Designing an antibody Fv against a Streptomyces NTF2 family protein

The target is a Streptomyces protein of the nuclear transport factor 2 (NTF2) family, and the sequence used may be a single domain of it. The site consists mainly of its N-terminal helical stretch and nearby loops.

Target sequence: MDLLTAAGADHVRLLYDYLDAGDPDGCGSLLHEAVVAQLPGRPPARGRTEALRAHALPAFPRVRHAVDRLTARDRTVTVTGRRIPADGAAPEQRFVDVFTVGDDGLLRTWARSFTAVP

Starting heavy-chain and light-chain variable domains: VH: QVQLVESGGGLVKPGGSLRLSCAASGFTLIGSAISWVRQAPGKGLEWVGRILLTPSGSTTDYAAPVKGRFTFSRDDSKNTLYLQMSSLKTEDTALYYCTTGDKKLEFRFFLFAYWGQGTLVTVSS VL: DIQMTQSPSSLSASVGDRVTITCRASQSISNYLNWYQQKPGKAPKFLIYAASNLYGGVPSRFRGSGSGTDFTLTISSLQPEDFATYYCQQVKSFPITFGQGTKVEIK

Residues are numbered sequentially along each chain, not by an antibody scheme. All structures and all effects of sequence changes are computed predictions, not measurements. Each trial modifies the best design so far, called the reference, and is compared with it.

Trial 1. Light-chain Y32, in CDR-L1, packs against target L4 and is replaced by methionine. The Y32M change is predicted to be neutral for binding. Methionine keeps the L4 contact, suggesting that a flexible hydrophobic side chain can serve here about as well as a ring. The reference is unchanged.

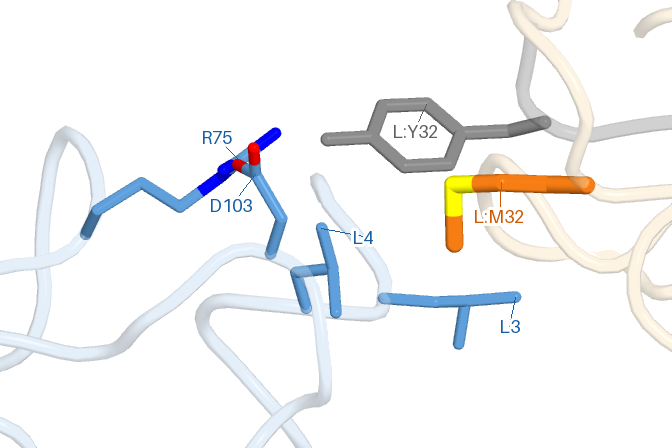
Light-chain Y32M beside target L3, L4, R75 and D103, with the old side chain gray, the new one orange and target residues blue. The close-ups each come from a single predicted structure, whose polar contacts are dashed; the text counts only contacts that most of the models share.

Trial 2. Heavy-chain G31, in CDR-H1, lies just within reach of target L14 and Y18. Introduced into the reference, G31I produces a predicted loss in binding and is not kept. The variant cannot be placed confidently on the target. A bulky, branched side chain may crowd this spot or strain a backbone shape that glycine allows.

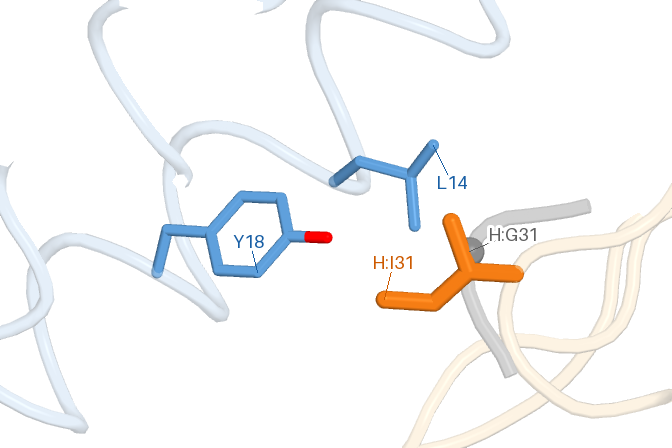
Heavy-chain G31I with target L14 and Y18.

Trial 3. Heavy-chain R50, in CDR-H2, forms a salt bridge with target D10. For the R50Y variant, predicted affinity falls, and no reliable binding arrangement emerges. Tyrosine is large and can donate a hydrogen bond, but it lacks the positive charge that probably matters opposite the aspartate. Arginine stays.

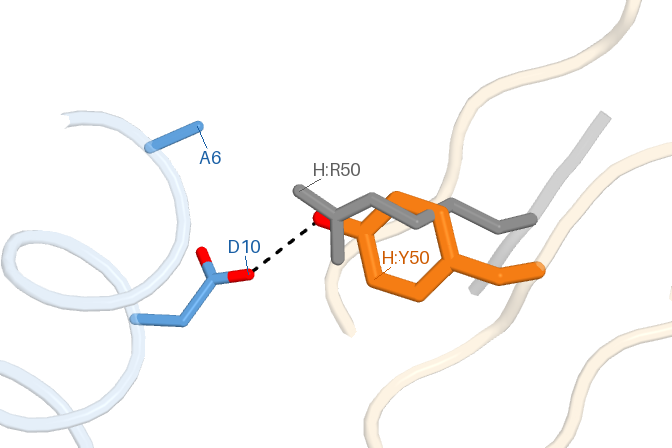
Heavy-chain R50Y with target A6 and D10.

Trial 4. The same heavy-chain arginine, the partner of target D10, now becomes glutamine. With the reference as the baseline, R50Q lowers predicted affinity sharply and is discarded. The placement of the Fv is again uncertain. Neither an aromatic nor a polar neutral side chain substitutes for arginine, which points to a need for its charge and reach.

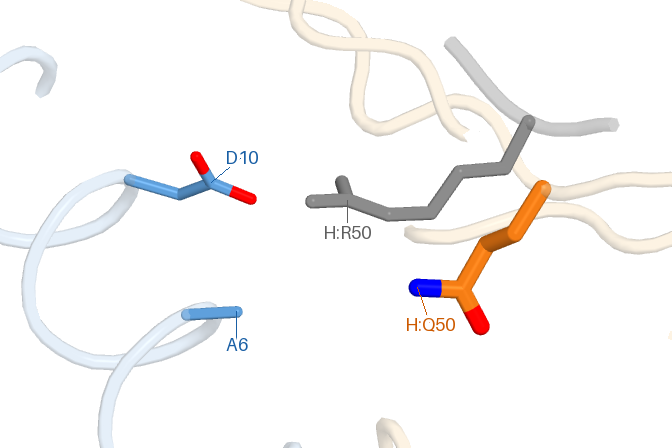
Heavy-chain R50Q with target A6 and D10.

Trial 5. The heavy-chain pair L52Y/F110Y alters CDR-H2, where L52 packs against target D10 and L14, and CDR-H3, where F110 covers target L3 and A7. The double change is predicted to help binding greatly, and the variant becomes the reference. Y52 rests against D10 and Y110 against L3. Elsewhere in the heavy chain, S56 adds a backbone hydrogen bond to target D17, F107 meets target H11, and R108 meets target D104. The tyrosines may seat both loops better, but their contributions cannot be separated.

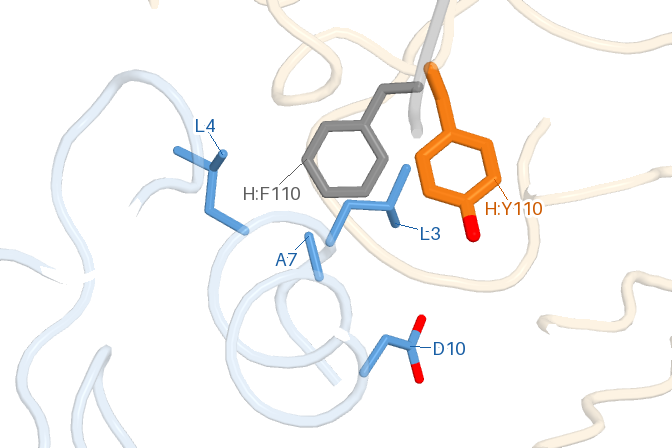
Heavy-chain F110Y with target L3, L4, A7 and D10.

Trial 6. Heavy-chain Y52L/light-chain S93K restores leucine where tyrosine packs against target D10, and replaces a CDR-L3 serine that grazes target M1, D2 and L3. Introduced into the reference, the pair produces a large predicted loss in binding and is dropped. L52 regains target L14, while K93 remains peripheral. Hydrogen bonds from the heavy-chain S56 backbone to target D17 and from light-chain Y32 to target R75 disappear, although heavy-chain T59 gains one to target R13. Losing the tyrosine is a plausible cause, but the lysine may contribute.

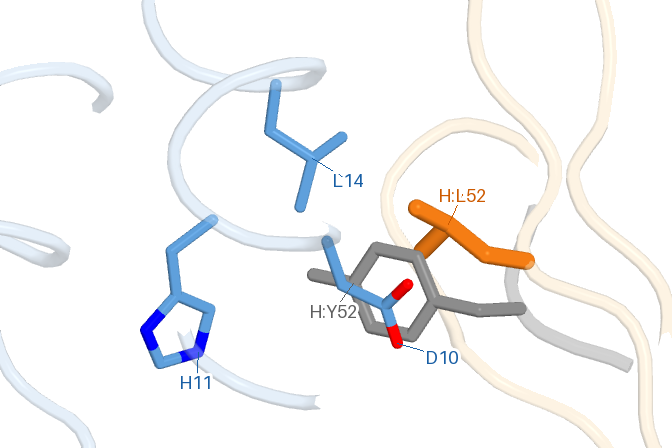
Heavy-chain Y52L with target D10, H11 and L14.

Trial 7. Heavy-chain S56G/light-chain K92G removes two polar side chains. S56 hydrogen-bonds to target D17 through both side chain and backbone, while K92 forms a salt bridge with target D2 and a backbone hydrogen bond with target L3. For this variant, predicted affinity falls steeply, and it is set aside. No dependable model of the complex results. Two partners for target carboxylates are gone, and glycine may also loosen the loops, so either change could be responsible.

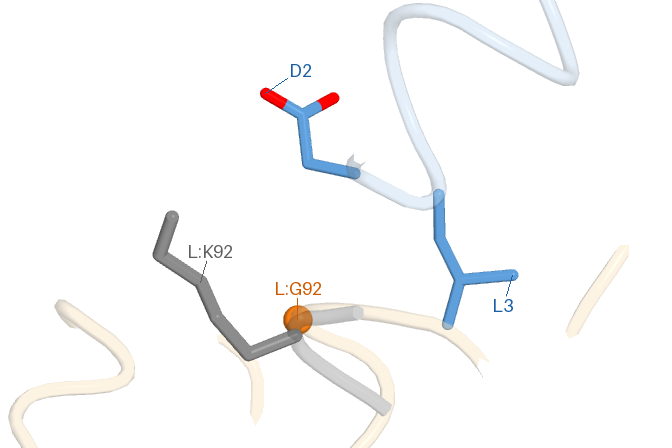
Light-chain K92G with target D2 and L3.

Trial 8. Heavy-chain Y52, which lies against target D10, is changed alone to methionine. Relative to the reference, Y52M lowers predicted affinity, so tyrosine stays. Methionine touches both D10 and L14 of the target, as leucine does, yet reaching the extra residue does not compensate. This isolated comparison suggests that the rigid ring or its hydroxyl suits the position better than a flexible hydrophobic chain.

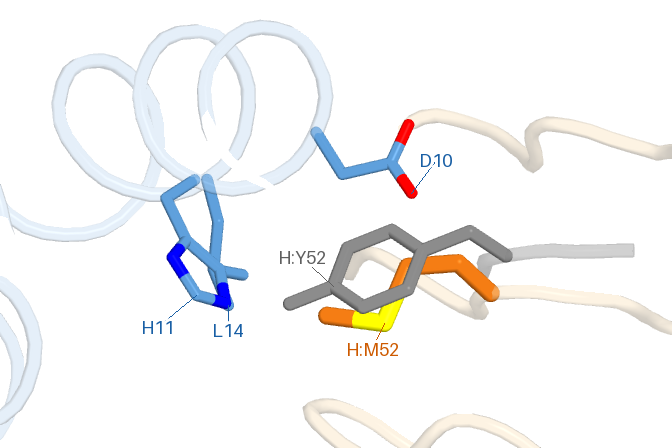
Heavy-chain Y52M with target D10, H11 and L14.

Trial 9. Heavy-chain T54, in CDR-H2, packs against target R13 and L14 and hydrogen-bonds to target D17. The T54M change is predicted to help binding and enters the reference. Methionine retains both packing partners but gives up the hydrogen bond, and heavy-chain R108 loses contact with target D104. The longer nonpolar side chain probably fits better against L14 and the aliphatic part of R13, while heavy-chain S56 still serves D17.

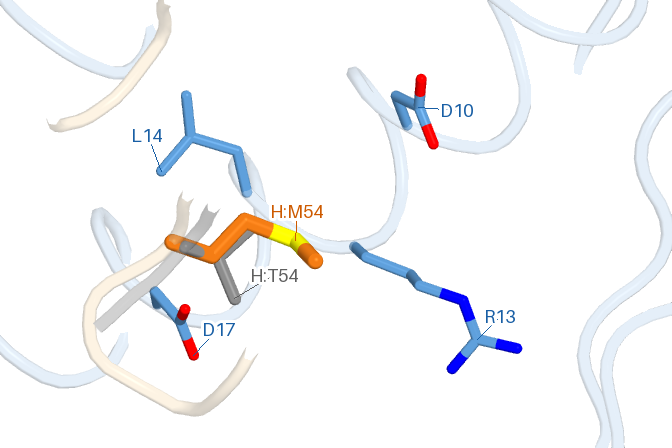
Heavy-chain T54M with target D10, R13, L14 and D17.

Trial 10. Heavy-chain E106, in CDR-H3, packs against target D104, bringing two negative charges together. Introduced into the reference, E106G produces no net change in predicted binding and is not adopted. Glycine makes only marginal contact with D104, and heavy-chain P55 gains contact with target L14. Relief of repulsion may offset the lost packing, or the position may simply matter little.

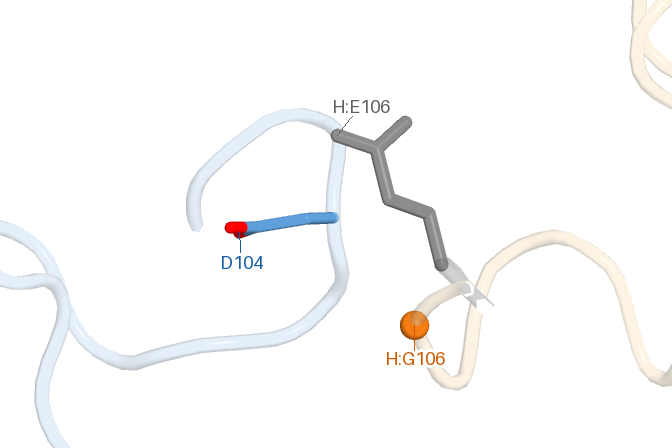
Heavy-chain E106G with target D104.

Trial 11. Heavy-chain Y52W/light-chain F94D alters two aromatic residues. Y52 now packs against target D10 and L14, while F94, in CDR-L3, covers target L3 and A6 and shares a backbone hydrogen bond with target M1. For this variant, predicted affinity falls far below that of the reference, which is retained. The binding geometry is unresolved. Tryptophan may be too large, and aspartate would put a charge against a nonpolar patch, but neither change is tested alone.

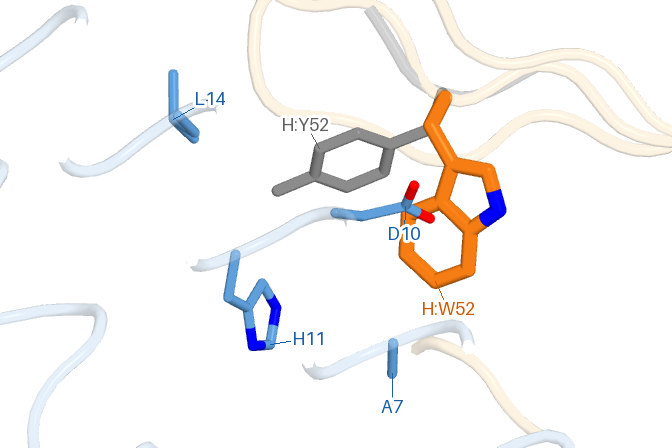
Heavy-chain Y52W, laid onto the earlier design's pose, with target A7, D10, H11 and L14.

Trial 12. In heavy-chain R50S/F107Y, the arginine paired with target D10 becomes serine, and a CDR-H3 phenylalanine lightly touching target L4, A7 and D104 gains a hydroxyl. With the reference as the baseline, the pair greatly lowers predicted affinity and is discarded. The Fv has no convincing placement. Given trials 3 and 4, loss of the salt bridge could suffice, so little can be inferred about Y107.

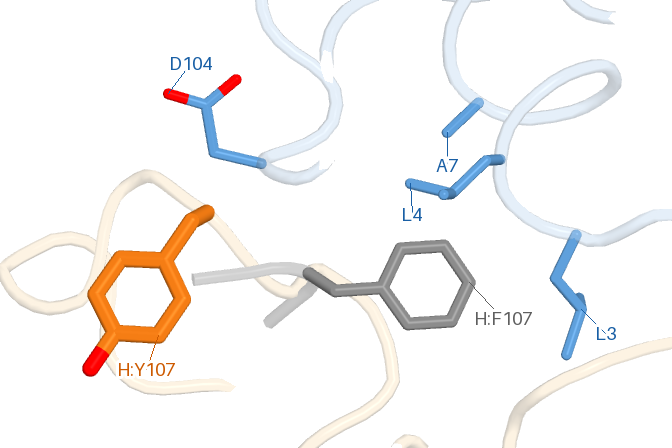
Heavy-chain F107Y with target L3, L4, A7 and D104.

Trial 13. Heavy-chain M54D/S56R puts charges in place of the methionine against target R13 and L14 and the serine bonded to target D17. The double change is predicted to hurt binding severely and is not kept. R56 forms a salt bridge with D17 and a hydrogen bond to the backbone of target H65, but D54 sits near the like charge of D17. Heavy-chain Y52 also loses target L14, and heavy-chain T59 loses a hydrogen bond to target D10. Repulsion and lost packing may outweigh the new salt bridge, or arginine may itself displace the loop.

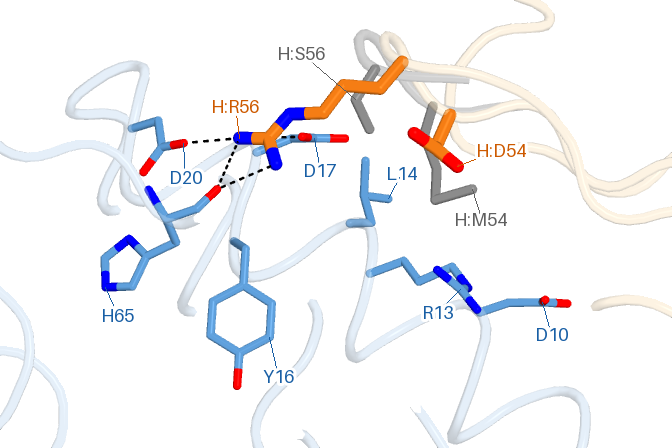
Heavy-chain M54D/S56R with target D10, R13, L14, Y16, D17, D20 and H65.

Trial 14. Heavy-chain R50S/S56N alters the salt-bridge partner of target D10 and the hydrogen-bond partner of target D17. Introduced into the reference, the pair produces a large predicted loss in binding and is rejected. The modelled complex is too uncertain to yield contacts. Asparagine can still donate hydrogen bonds, but the likely cost of removing R50 obscures whether it can replace serine.

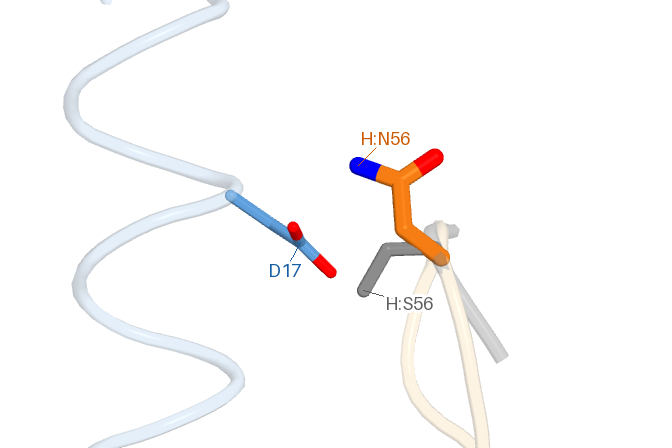
Heavy-chain S56N, laid onto the earlier design's pose, with target D17.

Trial 15. Heavy-chain Y52G/F107S removes the ring packed against target D10 and L14 and the ring that brushes target L4, A7 and D104. For this variant, predicted affinity drops markedly, and the reference stands. G52 scarcely reaches D10, and S107 only skims A7 and D104. Heavy-chain M54 picks up contact with D10, but this apparently cannot make up for the lost aromatic surface. The share due to each ring is unknown.

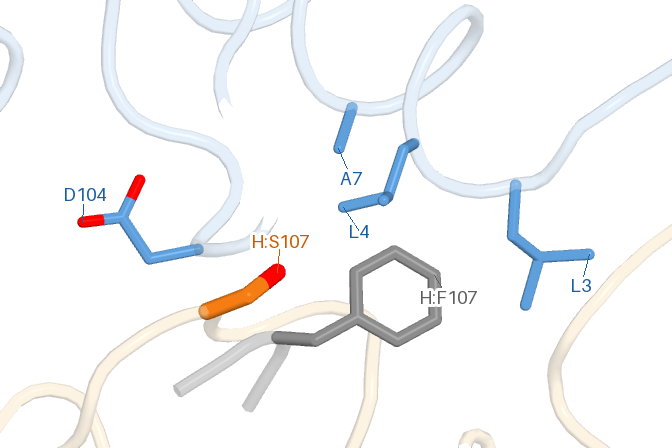
Heavy-chain F107S with target L3, L4, A7 and D104.

Trial 16. Heavy-chain R108S/light-chain Y32F shortens a CDR-H3 arginine that has no stable target contact and removes the hydroxyl from a tyrosine that packs against target L4 and hydrogen-bonds to target R75. Compared with the reference, the pair raises predicted affinity, and both changes are carried forward. F32 keeps L4 without the hydrogen bond, and S108 likewise has no lasting contact. Heavy-chain P55 gains packing with target L14, and heavy-chain F109 with target A7. A subtle reseating may explain the gain, but the contacts do not show which change drives it.

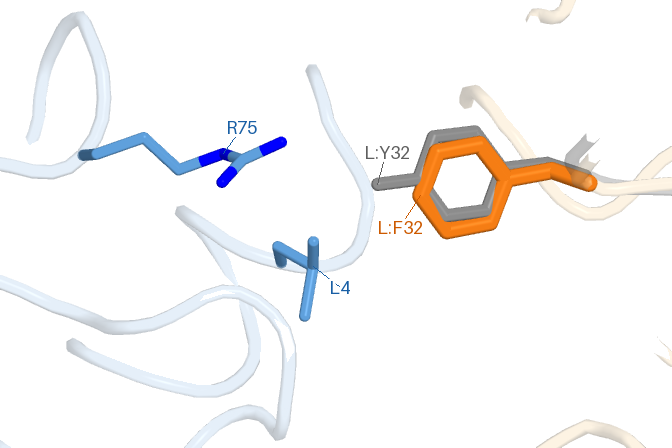
Light-chain Y32F with target L4 and R75.

Trial 17. Light-chain S93, at the fringe of target M1, D2 and L3, becomes tyrosine. The S93Y change is predicted to be neutral for binding, so serine stays. The ring packs against D2, but covering a charged residue at the edge of the site seems to add little.

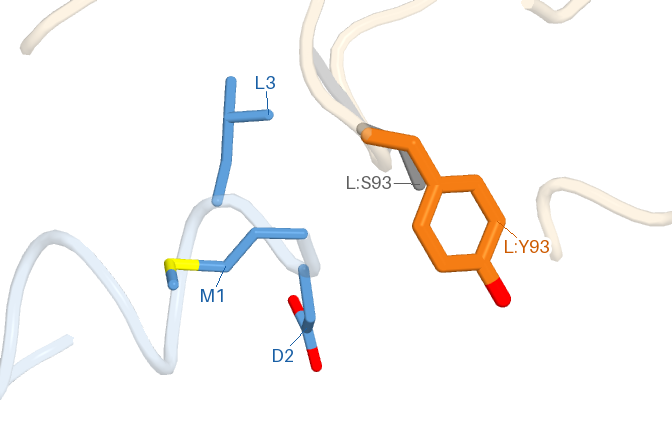
Light-chain S93Y with target M1, D2 and L3.

The best design overall comes from trial 16 and carries heavy-chain L52Y/T54M/R108S/F110Y and light-chain Y32F. Its interface is modelled with confidence, and it is predicted to bind far better than the starting Fv.

Final sequences: VH: QVQLVESGGGLVKPGGSLRLSCAASGFTLIGSAISWVRQAPGKGLEWVGRIYLMPSGSTTDYAAPVKGRFTFSRDDSKNTLYLQMSSLKTEDTALYYCTTGDKKLEFSFYLFAYWGQGTLVTVSS VL: DIQMTQSPSSLSASVGDRVTITCRASQSISNFLNWYQQKPGKAPKFLIYAASNLYGGVPSRFRGSGSGTDFTLTISSLQPEDFATYYCQQVKSFPITFGQGTKVEIK

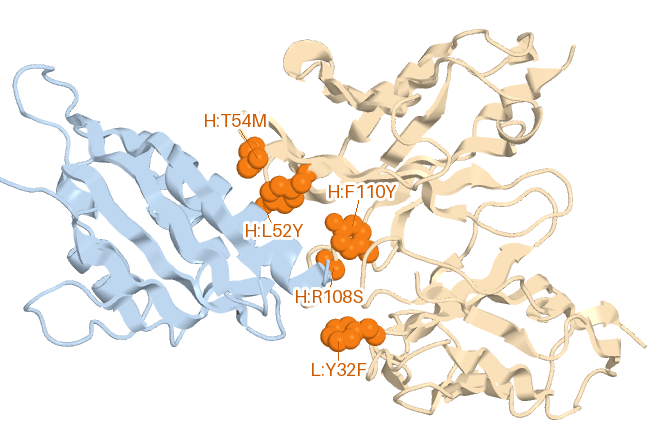
The whole final complex, with the target pale blue, the binder pale orange and side chains that differ from the start shown as orange spheres.

The predictions favor a binder that covers the target's nonpolar helical surface and meets the aspartates along it with positive charges or hydrogen-bond donors. The clearest preferences are in heavy-chain CDR-H2: arginine at 50 for target D10, tyrosine at 52 against target D10 and L14, and methionine at 54 against target R13 and L14. Heavy-chain S56 at target D17 and light-chain K92 at target D2 also appear worth keeping, although they are changed only alongside other residues.

Target L3, L4, A7 and H11 are covered by heavy-chain F107, F109 and Y110 and light-chain F32, F94 and I96, a pattern that favors aromatic or other hydrophobic side chains. Hydrogen bonds from heavy-chain 54 and light-chain 32 seem dispensable, as does the arginine at heavy-chain 108, and heavy-chain 106 and light-chain 93 show some tolerance. The predictions argue against neutral replacements for heavy-chain R50, isoleucine in place of heavy-chain G31, and giving up heavy-chain Y52. Less certainly, because the evidence comes from paired changes, they discourage acidic residues at heavy-chain 54 and light-chain 94, where a negative charge would face target D17 or nonpolar surface.